User: The target is a DUF4287 domain-containing protein from the FCB group.

Target sequence: MDPLSMEKAMLNNMFEKTGKNIEDWLVLINSCNFFKHGEIVKYLKTKYSLTHGYANLIARKYLANN

Starting antibody Fv, numbered sequentially along each chain: VH: EVKLVESGGGLVQPGGSLSLSCAASGFTFSEFHMTWVRQPPGKALEWLALIMDEDNGGTTEYSASVKGRFTISRDNSQSILYLQMNALRAEDSATYYCTRVDWEYSTSAYWGQGTTLTVSS VL: DIQMTQSPASLSVSVGETVTITCRATKNINSFLAWYQQKQGRSPQLLVYAANKLVDGVPSRFSGSGSGTQFSLRINSLQSEDFGNYYCQHAYRYPRTFGGGTKLEIK

Co-folded model of the target and the binder:
Amino acid sequence: MDPLSMEKAMLNNMFEKTGKNIEDWLVLINSCNFFKHGEIVKYLKTKYSLTHGYANLIARKYLANN
Amino acid sequence: EVKLVESGGGLVQPGGSLSLSCAASGFTFSEFHMTWVRQPPGKALEWLALIMDEDNGGTTEYSASVKGRFTISRDNSQSILYLQMNALRAEDSATYYCTRVDWEYSTSAYWGQGTTLTVSS
Amino acid sequence: DIQMTQSPASLSVSVGETVTITCRATKNINSFLAWYQQKQGRSPQLLVYAANKLVDGVPSRFSGSGSGTQFSLRINSLQSEDFGNYYCQHAYRYPRTFGGGTKLEIK
């Protein structure tokens, strides 16, 4: 599966796998005033027990908007 | 029930100092970001300062209008938010609100009733 | 810092009319935009977050829209209890500045 198809599948499955859709994760992360990819990934993995793949995707989506 | 009660407002001369406090109850205070927002009489809301929750290290942010003069702080054991205001000016005259930022909204979902500061000679 | 320009500054309208209030940001704030209502002598209340999401208990006649730099709050079938001041605020990066407000008066 190519990278774009994998990302689309992860976004489609995000609510089932993490309990929130991408929009809700972005609102949550926005409250924390993070500026760096690693900060966001660490926070999501440690506080919300997300897998690295989902934490990484959320961090990328948040910072792409900056 | 979430409750925020500001106090410490009053009349101060230009150049003076004043400390505001906000007593919080009905929630685990240390888990929430807190802000101060003010509103001069008949004018718009103005965001002033943020202090982050304990998990985010209690870091602070300020508006340009108050940076260097005002200090936000918190006492998590007593559930009190503070705003130390120094070098007060007439344009600092306003009602000051304490707010709680909820992670679900990423903004101020709960507001106190406000306390009023008047700076005049 | 990001500045918010809100318009109009005031409106005088009749009960039952539909109104639209707009807010423009000086930089892209994606969908991180909130709307507040402040009734005379009261503290502000959050109505809308993330540009278009209604806080629980807010009447469905309120709706938010927009993304990027341009946003709107729409009130359908205005009720007498809707008069007061409305403020937008960006919820993107700090400081999180407010718009200048809109005074909504019932004709």

All structures and effects on binding here are computed, not measured.

In the first trial, would heavy-chain D55S/S106F bind more weakly or more strongly than this starting template?

Advisor: More weakly, the predictions say. Heavy-chain D55 forms a salt bridge with target K47, and heavy-chain S106 hydrogen-bonds to target N30 and S31. Both polar groups go, and the variant cannot be placed reliably, so neither swap alone takes the blame.

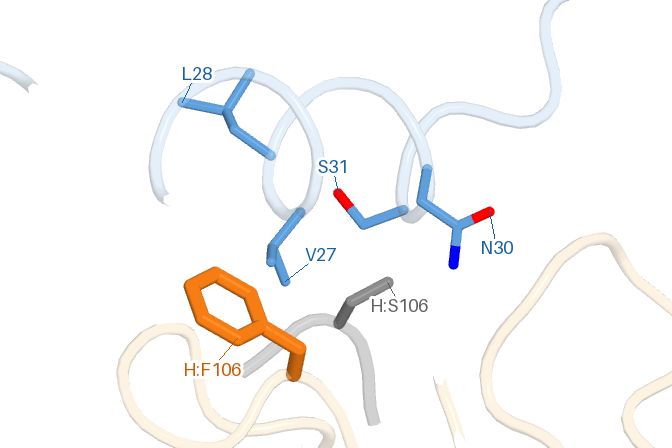
Heavy-chain S106F near target V27, L28, N30 and S31, with the old side chain gray, the new one orange and target residues blue. Throughout, dashed lines are the polar contacts of just the one model drawn; the discussion ignores those that don't recur across predictions.

User: Does heavy-chain S106L bind less or more avidly than the template?

Advisor: Less avidly, as modelled. No dependable pose emerges, but leucine's side chain cannot hydrogen-bond as serine's does, which suggests that greasy bulk suits this spot poorly.

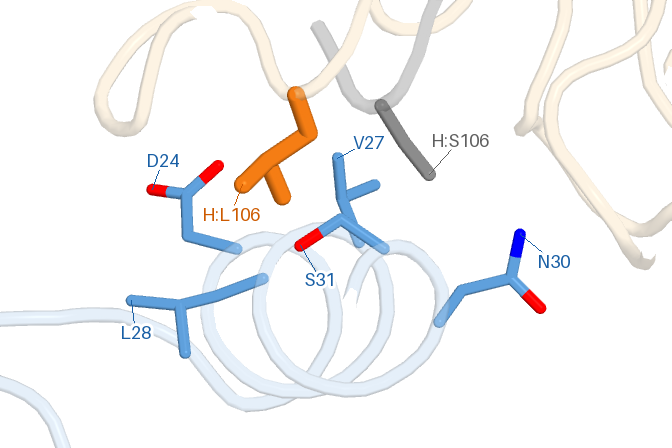
Heavy-chain S106L near target D24, V27, L28, N30 and S31.

User: How would you describe the impact of light-chain F32I?

Advisor: Negative, by prediction. The phenylalanine lies against target L26, V27, N30 and Y62. The new pose is uncertain, but branched isoleucine may cover that patch less well than a flat ring.

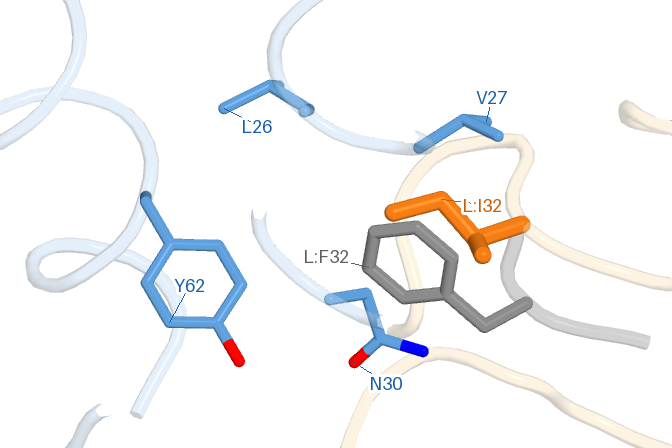
Light-chain F32I near target L26, V27, N30 and Y62.

User: Would light-chain F32H/R93S be weaker or stronger?

Advisor: Weaker is the prediction. Histidine offers a smaller, more polar ring, and serine lacks the reach that brings arginine against target F35. Either could matter, and the new contacts are unresolved.

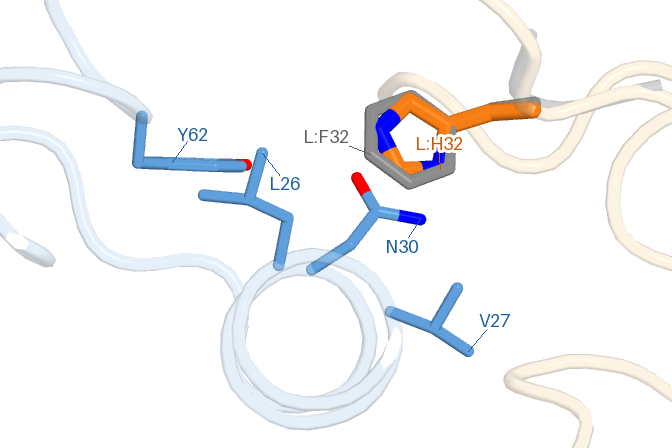
Light-chain F32H, overlaid on the template's pose, near target L26, V27, N30 and Y62.

User: Does heavy-chain W103L bind less or more avidly?

Advisor: Far more avidly, as computed, and it becomes the template. Tryptophan rests on target L28, whereas leucine meets target S31 and hydrogen-bonds to it through its own backbone. The smaller residue may let CDR-H3 settle closer: heavy-chain E104 gains a salt bridge with target K20, and heavy-chain S106 another hydrogen bond to target S31. Heavy-chain N56 also reaches target C32.

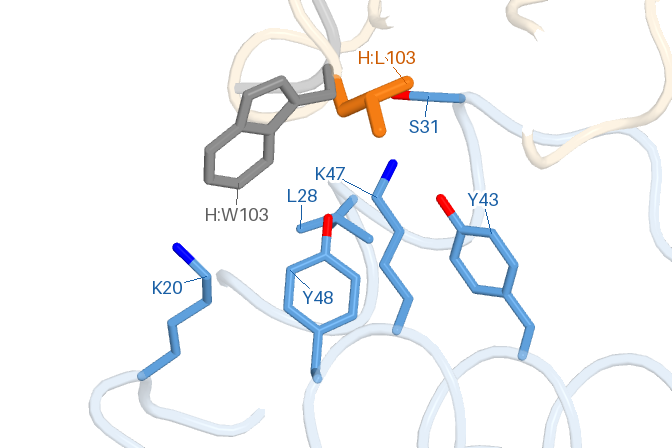
Heavy-chain W103L near target K20, L28, S31 and Y43.

User: What is the impact of light-chain F32G/Y94K?

Advisor: Strongly negative in the predictions, with no settled pose. The swaps remove two rings, one against target L26, V27 and N30 and the other against target N33, so lost packing is a plausible cause.

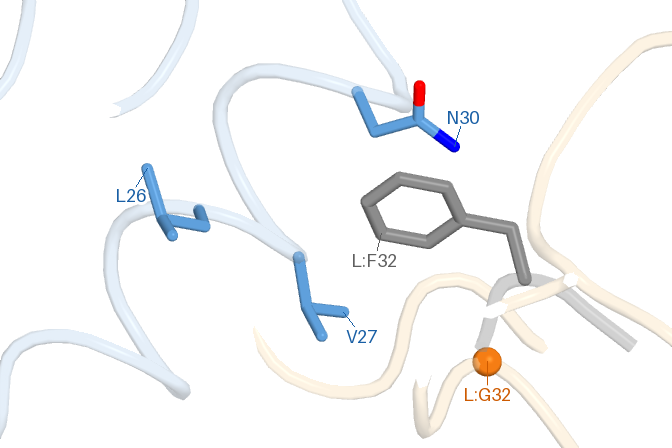
Light-chain F32G near target L26, V27 and N30.

User: Would heavy-chain S106G with light-chain N30D be weaker or stronger?

Advisor: Probably neither; predicted binding is roughly equal, and the template stays. Glycine gives up serine's hydrogen bonds, heavy-chain L103 loses its bond to target S31, and the light-chain swap ends a faint contact with target N65. New hydrogen bonds from heavy-chain N56 and T59 to target N33 may compensate.

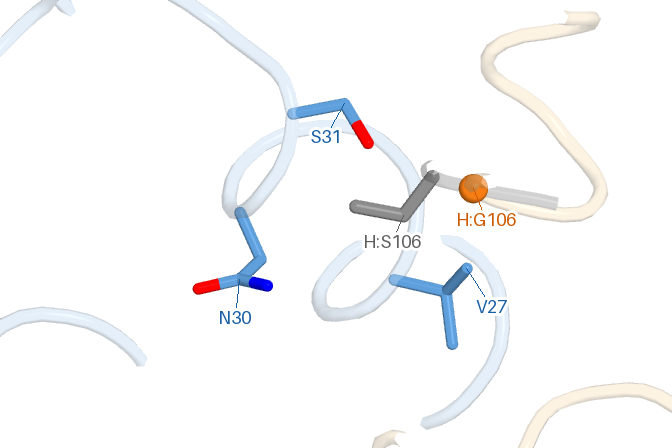
Heavy-chain S106G near target V27, N30 and S31.

User: Does heavy-chain L103Y/E104Y bind less or more avidly?

Advisor: Far less avidly, as modelled, and its placement is unclear. A bulky ring replaces the leucine against target S31, and the charge that pairs with target K20 disappears. This trial cannot separate the two effects.

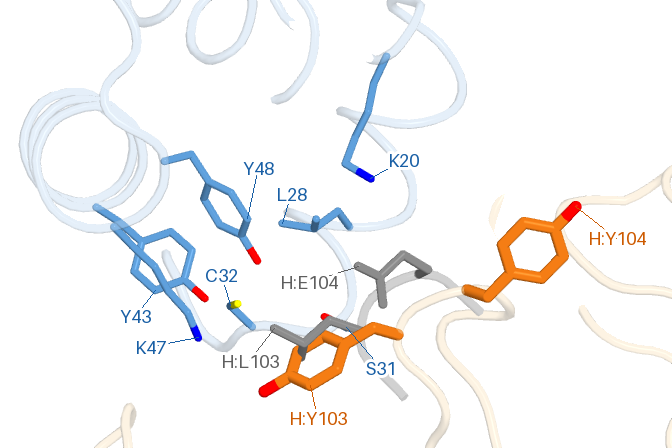
Heavy-chain L103Y/E104Y near target K20, L28, S31 and Y43.

User: How does light-chain R93Y affect binding?

Advisor: The predicted effect is strongly negative. Arginine only grazes target F35, Y62 and N66, and tyrosine makes no lasting contact. Such faint contacts do not explain so large a drop.

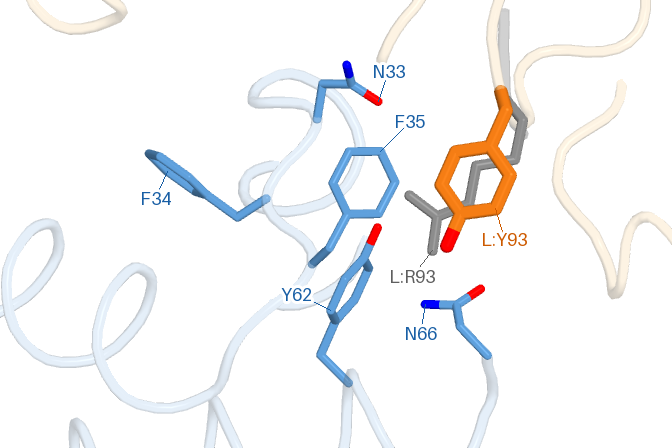
Light-chain R93Y near target F35, Y62 and N66.

User: Would heavy-chain N56H/S106N be weaker or stronger?

Advisor: Stronger, by prediction, and both swaps enter the template. Histidine extends the old contact with target C32 to F34 and Y43, plausibly because a ring suits those aromatic neighbours. Heavy-chain N106 still hydrogen-bonds to target N30 and the S31 backbone, while packing spreads from target V27 to both residues. The light-chain Y92 backbone also gains a bond to target N30. Either swap could drive the gain.

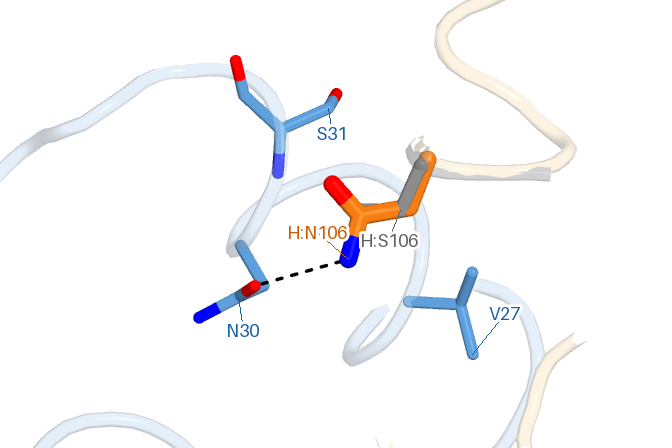
Heavy-chain S106N near target V27, N30 and S31.

User: Does heavy-chain V101F with light-chain A91S bind less or more avidly?

Advisor: More avidly, as computed, making this the template. Valine has no stable contact, but the longer phenylalanine reaches target S31. The light-chain serine, like alanine, only brushes target N30. The ring may outweigh the packing lost between heavy-chain M52 and target C32, and between heavy-chain N106 and target S31, though neither swap is tested alone.

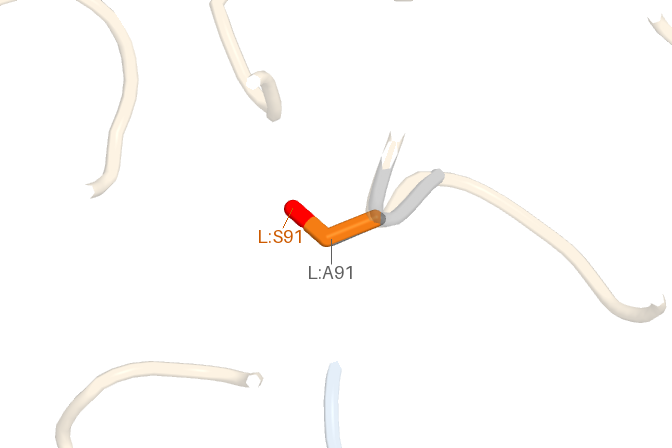
Light-chain A91S, with no target residue close enough to draw.

User: How would you describe the impact of heavy-chain Y105G?

Advisor: Strongly negative, the predictions say. Both residues merely skim target V27, but neighbouring heavy-chain N106 shifts its packing from target N30 to S31 and loses its bond to the S31 backbone. Flexible glycine may loosen a loop that tyrosine helps to shape.

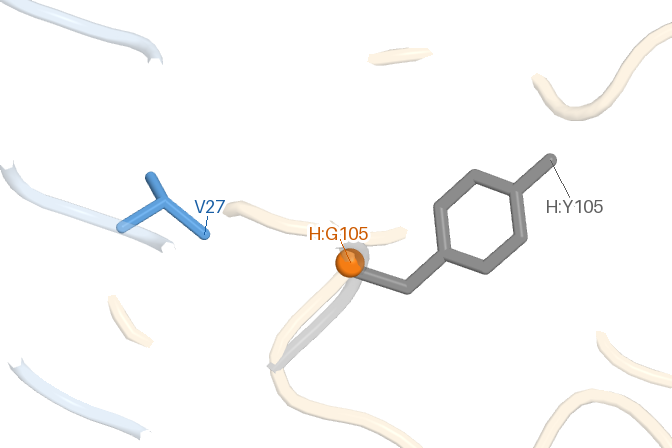
Heavy-chain Y105G near target V27.

User: Would heavy-chain L103N/N106T be weaker or stronger?

Advisor: Much weaker, as modelled, with no trustworthy pose. A polar amide replaces the leucine against target S31, while short, branched threonine may miss the old asparagine's hydrogen bonds to target N30 and S31.

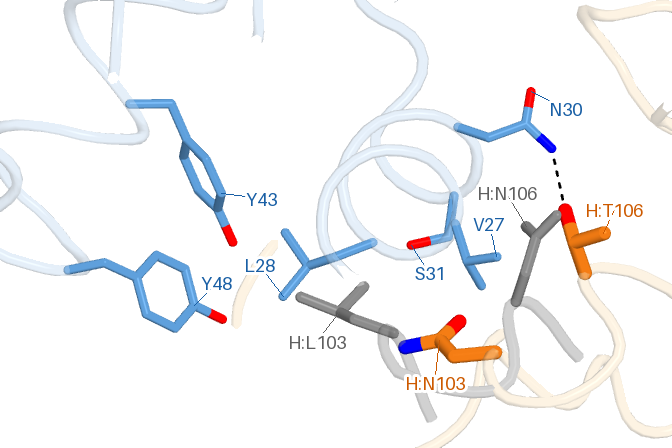
Heavy-chain L103N/N106T near target V27, L28, N30 and S31.

User: Does heavy-chain F101Y with light-chain S91L bind less or more avidly?

Advisor: Less avidly, by prediction. Tyrosine keeps the ring contact with target S31 and adds a hydrogen bond, and the leucine backbone bonds to target N30, which serine hardly reaches. However, heavy-chain N106 loses its bond to the target S31 backbone, and light-chain Y92 lets go of target N30 and N66. The new bonds seem not to repay those losses.

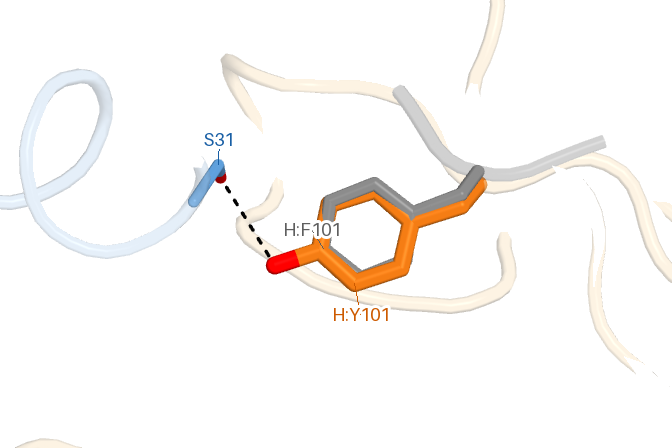
Heavy-chain F101Y near target S31.

User: What is the impact of heavy-chain F101S with light-chain R96Y?

Advisor: Strongly negative, as computed, and the pose is undetermined. Serine is probably too short to replace the ring against target S31, and tyrosine may not reproduce arginine's hydrogen bond to the target N30 backbone.

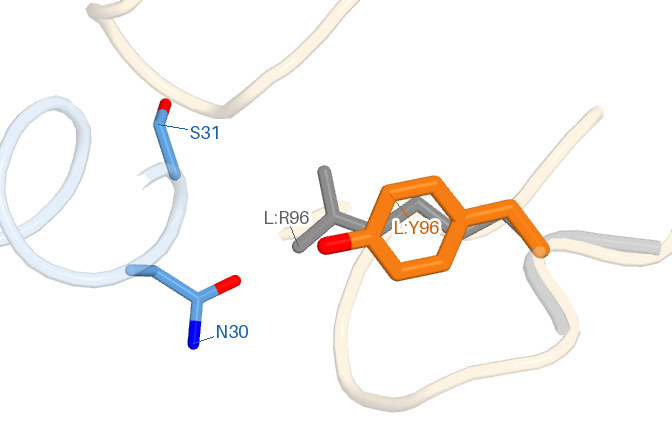
Light-chain R96Y, overlaid on the template's pose, near target N30 and S31.

User: Would heavy-chain H56N/L103Y be weaker or stronger?

Advisor: Much weaker, in the predictions. Asparagine only grazes target C32, F34 and Y43, where histidine sits snugly, while tyrosine keeps leucine's contacts with target S31. Heavy-chain D53 gains a salt bridge with target K47, apparently too little to compensate. Lost histidine packing is a plausible cause, but tyrosine's bulk may also count.

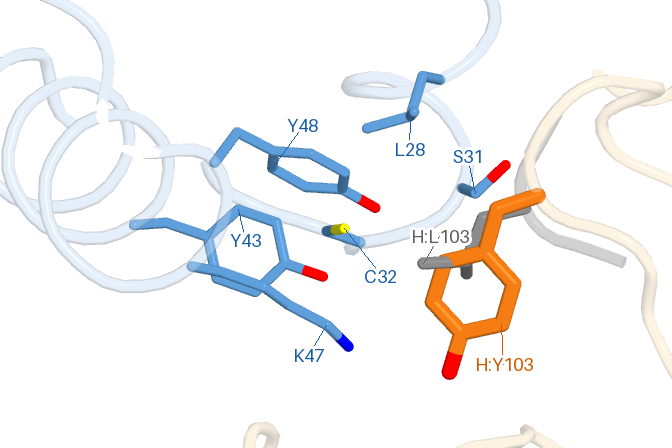
Heavy-chain L103Y near target L28, S31, C32 and Y43.

User: Does heavy-chain L103M with light-chain F32N bind less or more avidly?

Advisor: Less avidly, as modelled. Methionine touches target L28, S31 and Y43 but lacks leucine's backbone bond to S31. Asparagine trades the ring's packing against target V27 and N30 for glancing contacts with target N30 and N66. Light-chain N30 and Y92 also lose contacts with target N66, so the cost may be spread across both chains.

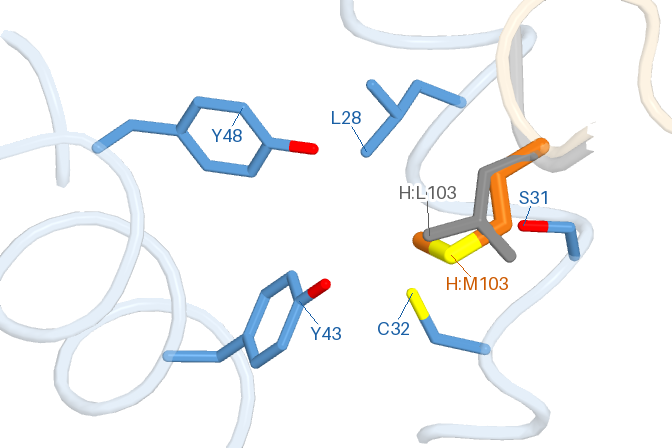
Heavy-chain L103M near target L28, S31, C32 and Y43.

User: Which design is best overall, and what does this target want?

Advisor: The best carries heavy-chain N56H/V101F/W103L/S106N and light-chain A91S. It is predicted to bind far better than the start, with a confidently modelled interface.

Final sequence: VH: EVKLVESGGGLVQPGGSLSLSCAASGFTFSEFHMTWVRQPPGKALEWLALIMDEDHGGTTEYSASVKGRFTISRDNSQSILYLQMNALRAEDSATYYCTRFDLEYNTSAYWGQGTTLTVSS VL: DIQMTQSPASLSVSVGETVTITCRATKNINSFLAWYQQKQGRSPQLLVYAANKLVDGVPSRFSGSGSGTQFSLRINSLQSEDFGNYYCQHSYRYPRTFGGGTKLEIK

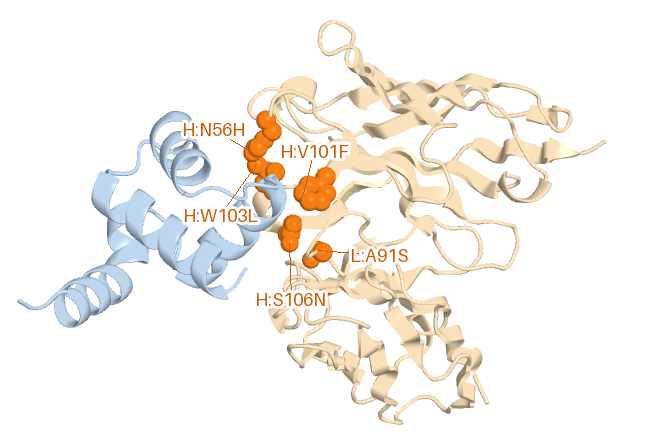
The final complex, with the target pale blue, the binder pale orange and side chains that differ from the start as orange spheres.

The predictions favor hydrogen bonds to target N30 and S31, surrounded by close packing. On the heavy chain, that means a medium aliphatic leucine at 103, the only gain traced to a single swap. Paired swaps also support a polar asparagine at 106, phenylalanine at 101 against target S31, and histidine at 56 against target C32, F34 and Y43. On the light chain, they favor keeping the F32 ring over target V27 and N30, and R96 bonded to the target N30 backbone. The best design also pairs heavy-chain D55 and E104 with target K47 and K20, and light-chain K53 with target E23 and D24.

The predictions argue against large hydrophobic residues at heavy-chain 106, bulky aromatics at heavy-chain 103 and replacing light-chain F32. They also favor keeping heavy-chain Y105 and light-chain R93, where single swaps are very costly despite only light contact with the target.